# Substitutions in a minibinder against a DUF433 domain-containing protein

The binder covers a largely helical surface of a DUF433 domain-containing protein from Chloroflexota. One part is a polar and aromatic patch of aspartate, histidine and tyrosine. The other lies toward the target's C terminus, where leucines and an isoleucine sit among basic side chains.

Target sequence: MGASTMLGMPAAVDVPLRTEDGVIRVGRSRVTLDAVIADFHGGASPEEIARHYSALHVSDVYLVIGYYLRNQADIDAYIDAQERLAADARRRYEADHPNDPLRERLIAALAEKRNPGG

Starting 76-residue minibinder: SMSLFGMVYDFFEKNKGKSIEEFSEEDYEELLEIILKMHEEHPFFIEDINEDINSVDDEGLLSLAKKFFKKIKKDQ

The predicted pose of the binder on its target:
């Protein structure tokens, strides 16, 4: 690392992530790290992700994905923990709503669509 | 693997300008998947809707997905 930067630009860039009440969000938005990484794993380009979330700048999406690729184990563990919290919330909802006709209707309709009859 | 919002965004971009009558069987299956994922990930969202969700028809399901899309865009 030289004594000065030839282009006068900073040597380091802050990753646009912030933690609020245990949830990691991107830039100044309420979009979560989970959502960006889920879209990335789903095959979306950073440009597609920025179109999905109009509050995001595409440069921030690139920075977040780059950071993820260098920190996969820690970020995957964080995402797994967030998924467990969501699953707990679903279980509490289901305990309070033992009859869920909409969910049963949707599951049955999907099973019918996916069963190619003779 | 794609986020719910990504699925909803892609669905509405692909089907822009279509009425429910123009949906293929695959479009309708995707709509059902979106609604199920919405209900599983956001179980209290449907309780906030002033409609009888248990008796909604196909247009009602589409309207529900549109309401969810608008709310998520507004919340980001």
């Amino acid at each position: 690392m030289g004594a000065s930067t030839m282009l006068g630009m900073p040597a380091a860039v802050d990753v646009p992530l912030r933690t609020e009440d245990g949830v990691i969000r991107v830039g100044r938005s309420r979009v979560t790290l989970d959502a960006v990484i889920a879209d990335f794993h789903g095959g979306a380009s950073p440009e597609e992700i920025a179109r999905h979330y109009s509050a995001l700048h595409v440069s921030d999406v690139y920075l977040v994905i780059g950071y993820y690729l260098r920190n996969q184990a820690d970020i995957d563990a964080y995402i797994d923990a967030q998924e467990r919290l969501a699953a707990d919330a679903r279980r509490r909802y289901e305990a309070d709503h033992p009859n869920d006709p909409l969910r049963e209707r949707l599951i049955a309709a999907l099973a019918e669509k996916r069963n190619p009859g003779g | 693997s794609m986020s719910l919002f990504g699925m909803v965004y892609d669905f509405f971009e692909k089907n822009k300008g279509k009425s429910i009558e123009e949906f293929s069987e695959e479009d309708y299956e995707e709509l059902l998947e979106i609604i199920l994922k919405m209900h599983e990930e956001h179980p209290f969202f449907i309780e906030d809707i002033n409609e009888d969700i248990n008796s909604v028809d196909d247009e009602g399901l589409l309207s529900l997905a549109k309401k969810f899309f608008k709310k998520i865009k507004k919340d980001q």

The binder's N terminus and helix 1 meet target Asp39, His52 and Tyr53. Its helix 2 runs along target Leu106, Ile107, Ala109 and Leu110, while helix 3 reaches target Tyr93 and His97.

All structures and binding outcomes here are computed, and none has experimental support. Each design is compared with the template, the best sequence up to that point, and every substitution is in the binder.

## 1. Position 36 in helix 2

It would seem that changing leucine 36 to aspartate leaves predicted affinity much lower. Binder Leu36 rests against target Leu106 and Ile107, whereas the variant cannot be placed reliably on the target. A short, charged side chain probably pays heavily for shedding water beside these hydrocarbons. The starting design remains the template.

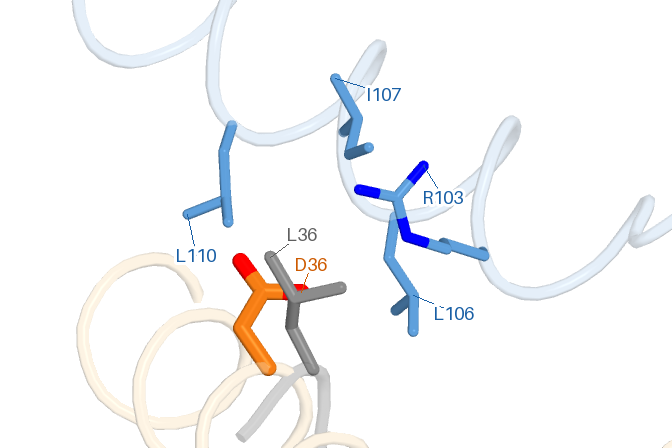
Leucine 36 (gray) to aspartate (orange), overlaid on the earlier pose, with target Arg103, Leu106, Ile107 and Leu110 in blue. Each close-up shows one of several predicted models, with close polar atoms joined by dashes; a bond that most other predictions lack is treated as absent in the text.

## 2. Loop position 54

Asparagine 54 to methionine, set against the template, gives the variant the advantage in predicted binding. Binder Asn54 lies against target Pro101, while Met54 instead makes a backbone hydrogen bond to target Arg105. Binder Asp58 gains a salt bridge to target Lys113, although binder Val56 loses its bond to target Arg105, and binder Phe5 and Tyr28 also give up contacts. Because the new hydrogen bond uses the backbone, the benefit may come from a shift in the loop. This design becomes the template.

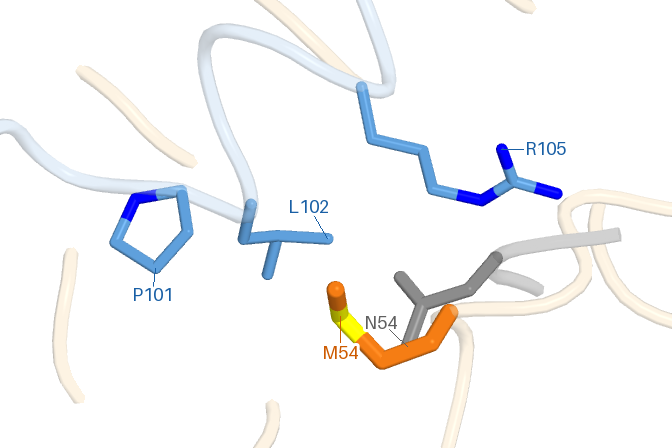
Asparagine 54 to methionine, with target Pro101, Leu102 and Arg105.

## 3. Positions 6 and 32

The variant combining glycine 6 to serine with leucine 32 to aspartate is expected to lose much of its affinity. In the template, Gly6 in helix 1 only grazes target His52 and Tyr53, while Leu32 in helix 2 nestles against target Ala109, Leu110 and Lys113. No dependable complex emerges for the variant. Charge at the leucine's site is a plausible cause, but this pair does not separate the two effects.

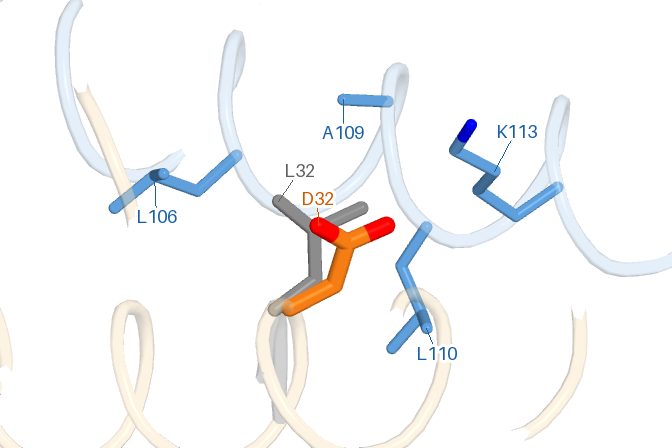
Leucine 32 to aspartate, overlaid on the earlier pose, with target Leu106, Ala109, Leu110 and Lys113.

## 4. Positions 32 and 44

Within the binder, changing leucine 32 to lysine and phenylalanine 44 to serine greatly decreases computed affinity. The variant's placement is uncertain. Lysine would bring positive charge to a hydrophobic contact beside target Lys113, and serine removes the helix 3 ring that lies against target Arg92 and Tyr93. Either could account for the loss.

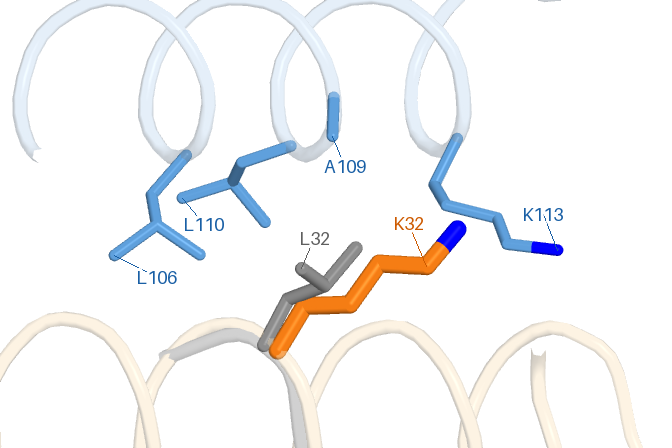
Leucine 32 to lysine, overlaid on the earlier pose, with target Leu106, Ala109, Leu110 and Lys113.

## 5. Positions 40 and 58

Glutamate 40 to aspartate with aspartate 58 to glutamate appears to leave predicted affinity far lower. In helix 2, the shorter Asp40 keeps the salt bridge to target Arg103. In helix 4, the longer Glu58 loses the bridge to target Lys113 and finds no lasting partner. Binder His39 also loses contact with target Leu102. Both substitutions preserve charge, which suggests that side-chain reach matters at one or both sites.

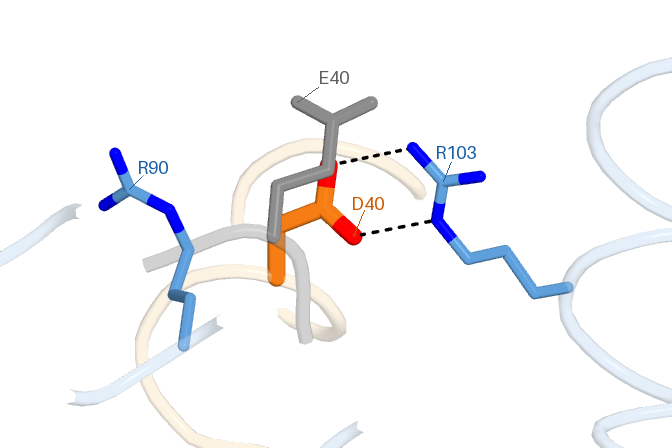
Glutamate 40 to aspartate, with target Arg90 and Arg103.

## 6. Positions 44 and 47

Phenylalanine 44 to isoleucine with glutamate 47 to alanine gives the template a large advantage in modelled binding. The template's Phe44 meets target Arg92 and Tyr93, and its Glu47 hydrogen-bonds to target His97. The variant has no trustworthy bound arrangement. Isoleucine lacks a flat aromatic face and alanine's side chain cannot hydrogen-bond, so helix 3 may lose its hold at either position.

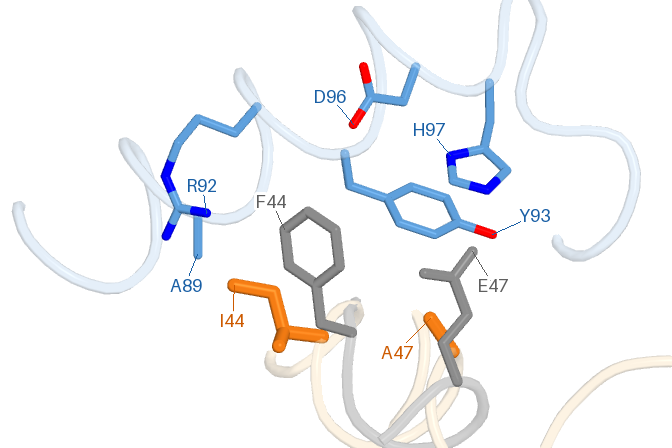
Phenylalanine 44 to isoleucine and glutamate 47 to alanine, overlaid on the earlier pose, with target Arg92, Tyr93 and His97.

## 7. Positions 10 and 35

The variant with aspartate 10 to isoleucine and isoleucine 35 to glutamine is predicted to lose affinity sharply. Binder Asp10 hydrogen-bonds to target His52, and binder Ile35 contacts target Leu106. The new contacts cannot be assigned with confidence. Both substitutions plausibly spoil a chemical match, one removing a hydrogen-bonding group and the other setting an amide against a leucine.

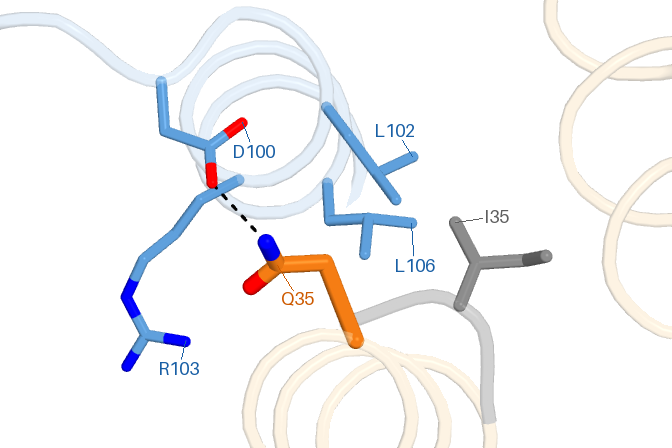
Isoleucine 35 to glutamine, with target Asp100, Leu102, Arg103 and Leu106.

## 8. Position 32 in helix 2

On its own, leucine 32 to aspartate greatly decreases the binder's predicted affinity. The leucine's contacts with target Ala109, Leu110 and Lys113 give way to an unresolved complex. This substitution is therefore enough to cause a loss like that of design 3. Design 4 fares similarly with the opposite charge, consistent with a need for a hydrophobic side chain here.

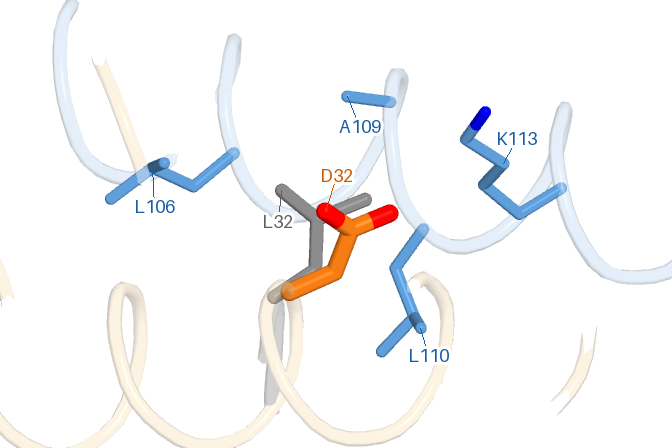
Leucine 32 to aspartate, overlaid on the earlier pose, with target Leu106, Ala109, Leu110 and Lys113.

## 9. Positions 9 and 25

It would seem that tyrosine 9 to arginine with glutamate 25 to aspartate leaves computed affinity much lower. Binder Tyr9 brushes target His52, Ser54 and Ala55, whereas Arg9 makes no persistent contact. Binder Asp25 retains the salt bridge to target Lys113, but binder Leu32 and Asp58 disengage from that lysine. The bond between binder Asp10 and target His52 also disappears, so the cost may be partly indirect.

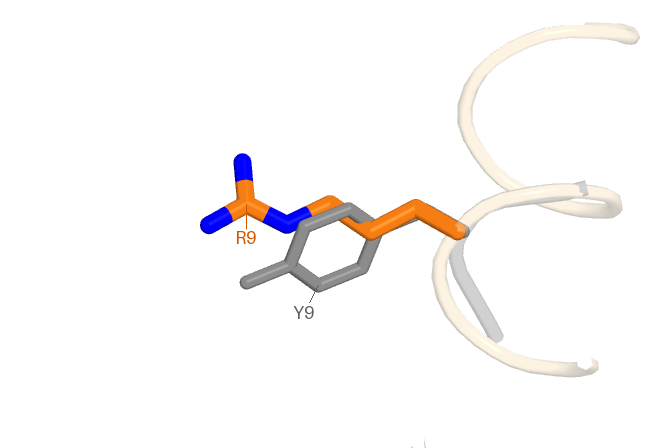
Tyrosine 9 to arginine, with the old binder overlaid on the new pose and no target residue near enough to draw.

## 10. Positions 5 and 10

Phenylalanine 5 to lysine with aspartate 10 to valine, compared with the template, is at a large disadvantage in predicted binding. Binder position 5 exchanges target Val31 and Tyr53 for target Thr32. Binder Val10 touches target Tyr53 but cannot reproduce the aspartate's hydrogen bond to target His52. Helix 1 seems to settle differently, and binder Asp58 again loses its salt bridge.

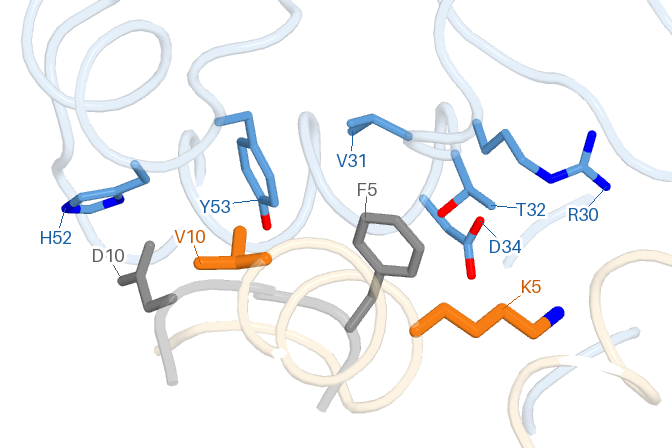
Phenylalanine 5 to lysine and aspartate 10 to valine, with target Val31, Thr32, His52 and Tyr53.

## 11. Position 36 with Met54 present

The leucine 36 to aspartate variant of the current template is expected to lose much of its affinity. As in design 1, replacing the leucine that meets target Leu106 and Ile107 leaves no credible bound structure. Binder Met54 evidently does not compensate.

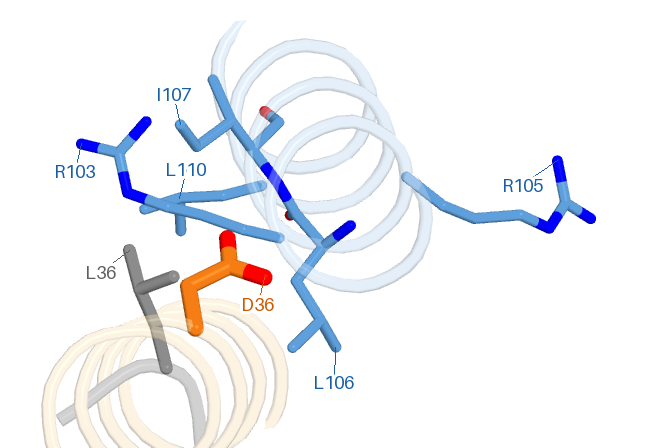
Leucine 36 to aspartate, overlaid on the earlier pose, with target Arg103, Leu106, Ile107 and Leu110.

## 12. Positions 47 and 54

Within the binder, glutamate 47 to alanine with methionine 54 to serine strongly decreases modelled affinity. Ala47 forfeits the hydrogen bond to target His97 and only skims target Tyr93. Binder Ser54 keeps the backbone bond to target Arg105 and touches target Pro101, so that bond does not require methionine. The salt bridges of binder Glu40 and Asp58 are lost, a change that cannot be traced to either substitution alone.

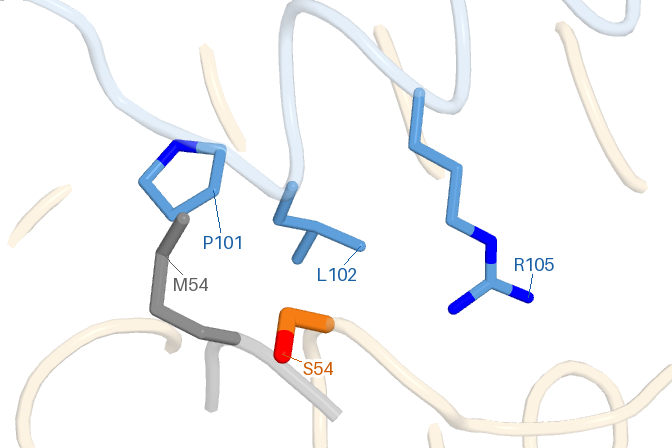
Methionine 54 to serine, with target Pro101, Leu102 and Arg105.

## 13. Position 29 in helix 2

Glutamate 29 to glutamine appears to leave predicted affinity far lower. Binder Glu29 lies along target Lys113 and Arg114 and forms a salt bridge with the arginine. Gln29 still touches the arginine but loses both the bridge and the lysine contact. Since the two side chains are similar in size, negative charge is probably what matters.

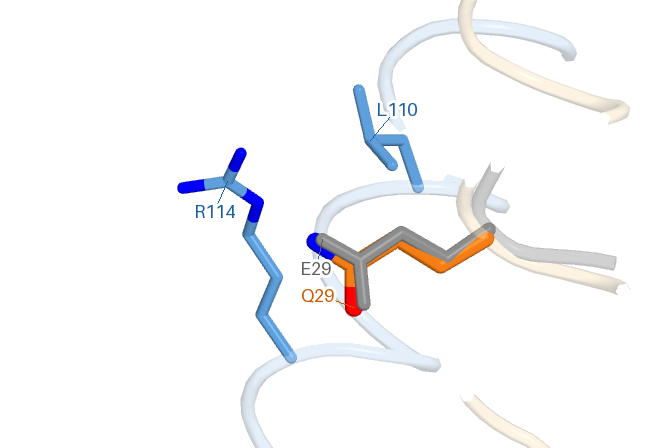
Glutamate 29 to glutamine, with the old binder overlaid on the new pose beside target Leu110 and Arg114.

## 14. Position 47 in helix 3

Glutamate 47 to leucine versus the template yields a large predicted binding advantage for the template. Leucine cannot supply the glutamate's hydrogen bond to target His97, and the variant's position on the target is unclear. This isolated substitution suggests that the site needs a polar or acidic group, in keeping with the alanine-containing designs 6 and 12.

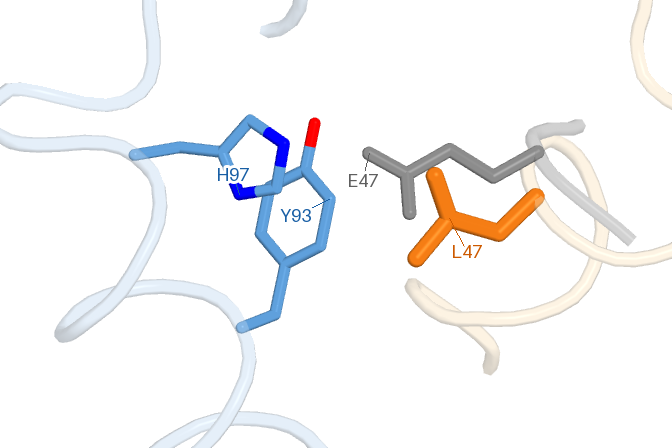
Glutamate 47 to leucine, overlaid on the earlier pose, with target Tyr93 and His97.

## 15. Positions 10 and 44

The variant carrying aspartate 10 to methionine and phenylalanine 44 to serine is predicted to lose a great deal of affinity. It removes both a hydrogen-bond partner of target His52 and the ring against target Arg92 and Tyr93, and no reliable complex results. This echoes earlier losses involving these positions, although none of those designs alters either alone.

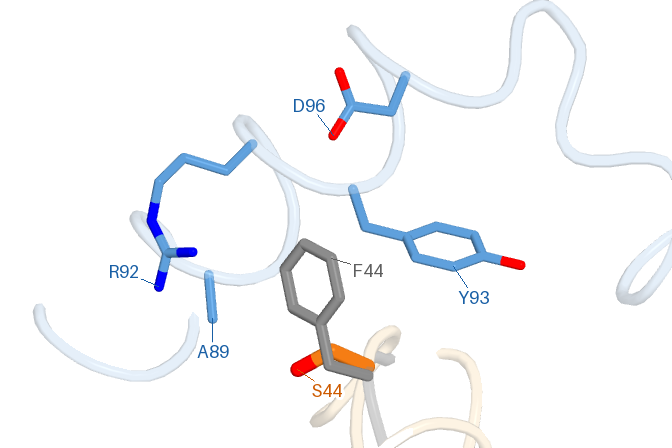
Phenylalanine 44 to serine, overlaid on the earlier pose, with target Ala89, Arg92, Tyr93 and Asp96.

## 16. Positions 9 and 33

Changing tyrosine 9 to glycine and glutamate 33 to phenylalanine greatly decreases the binder's computed affinity. Phe33 preserves contact with target Leu110 but cannot form the salt bridge to target Arg114. Binder Gly9, like the tyrosine, has only marginal contact with target His52 and may loosen helix 1. Binder Glu25 and Asp58 also lose their bridges to target Lys113, making weaker charge pairing a likely contributor.

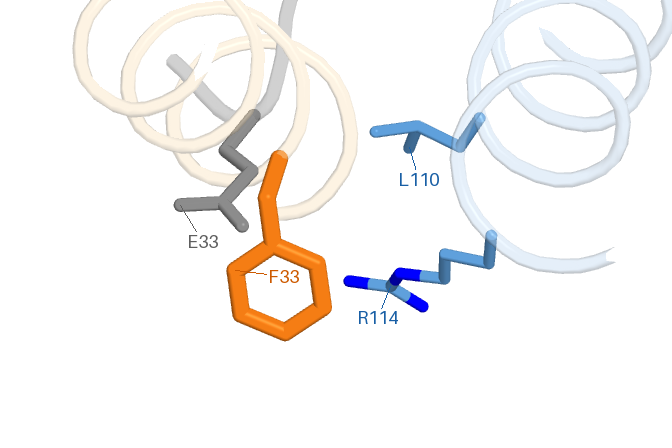
Glutamate 33 to phenylalanine, with target Leu110 and Arg114.

## 17. Positions 36 and 47

It would seem that leucine 36 to methionine with glutamate 47 to tryptophan leaves predicted affinity much lower. The bound arrangement is too uncertain to interpret. Methionine retains hydrophobic character for target Leu106 and Ile107, whereas tryptophan puts a bulky ring in place of the acid that meets target His97. Design 14 makes the lost glutamate a reasonable suspect, but methionine's own effect is unknown.

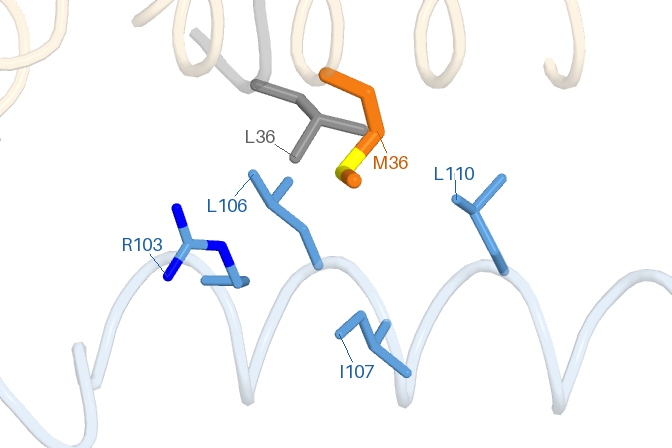
Leucine 36 to methionine, with target Arg103, Leu106, Ile107 and Leu110.

## 18. Positions 6 and 9

Glycine 6 to serine with tyrosine 9 to phenylalanine, set against the template, gives the variant a large advantage in predicted binding. Both original residues make only glancing contact. Binder Ser6 now hydrogen-bonds to target Asp39 and His52, while binder Phe9 and Phe5 settle against that histidine and binder Met2 leaves it.

A small hydroxyl side chain seems to reach polar groups that glycine leaves unengaged, with the rings enclosing the histidine, although neither substitution can take sole credit. This design, which retains Met54, becomes the template.

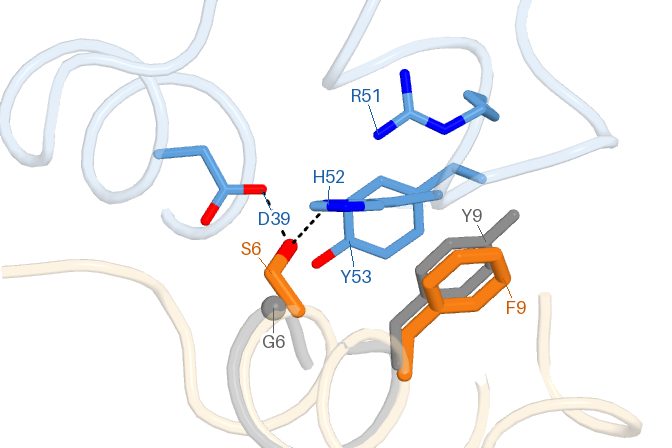
Glycine 6 to serine and tyrosine 9 to phenylalanine, with the old binder overlaid on the new pose beside target Asp39, Arg51, His52 and Tyr53.

## 19. Position 75 in helix 4

Within the binder, aspartate 75 to serine does not appreciably alter predicted affinity. Both residues hydrogen-bond to target Arg30 through the backbone, which may explain the tolerance. New contacts from binder Pro43 to target Arg90 and from binder Gln76 to target Val31 bring no evident benefit, and the template keeps Asp75.

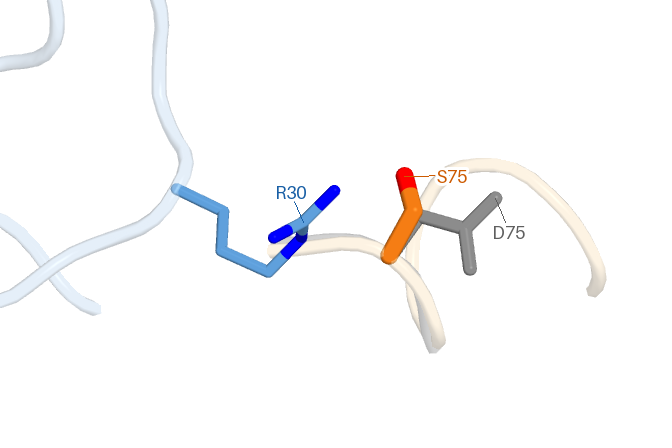
Aspartate 75 to serine, with target Arg30.

## The final design and the target's preferences

The best overall is design 18, which carries glycine 6 to serine, tyrosine 9 to phenylalanine and asparagine 54 to methionine. Its interface is modelled with confidence, and its predicted binding is far better than that of the starting design.

Final sequence: SMSLFSMVFDFFEKNKGKSIEEFSEEDYEELLEIILKMHEEHPFFIEDINEDIMSVDDEGLLSLAKKFFKKIKKDQ

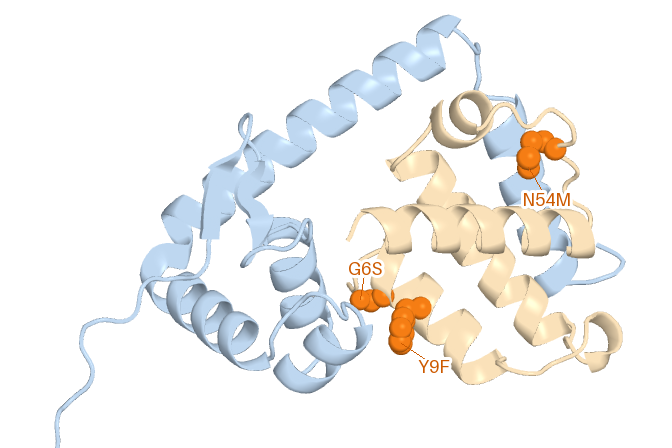
The final complex, with the target pale blue, the binder pale orange and the side chains that differ from the start as orange spheres.

The predictions favor a hydrophobic face on binder helix 2, with Leu32, Ile35 and Leu36 covering target Leu106, Ile107, Ala109 and Leu110. Around it they favor acids, with binder Glu25, Glu29, Glu33, Glu40 and Asp58 pairing with target Arg103, Lys113 and Arg114. On helix 3, they favor Glu47 for target His97 and an aromatic Phe44 for target Arg92 and Tyr93. Single substitutions support binder positions 29, 32, 36 and 47, while the others rest on paired changes.

Around target Asp39 and His52, the preferred binder combination is a small hydrogen-bonding Ser6, an aromatic Phe9 and an acidic Asp10. Methionine is favored at binder position 54, probably indirectly, as it has no steady target contact in the final complex. Binder position 75 accepts either aspartate or serine.

The predictions argue against placing charge on the hydrophobic face, neutralizing binder Glu29, or replacing the acids that meet the target's histidines with nonpolar groups. Even exchanges between aspartate and glutamate warrant caution, because the same charge at a different reach may not preserve a salt bridge.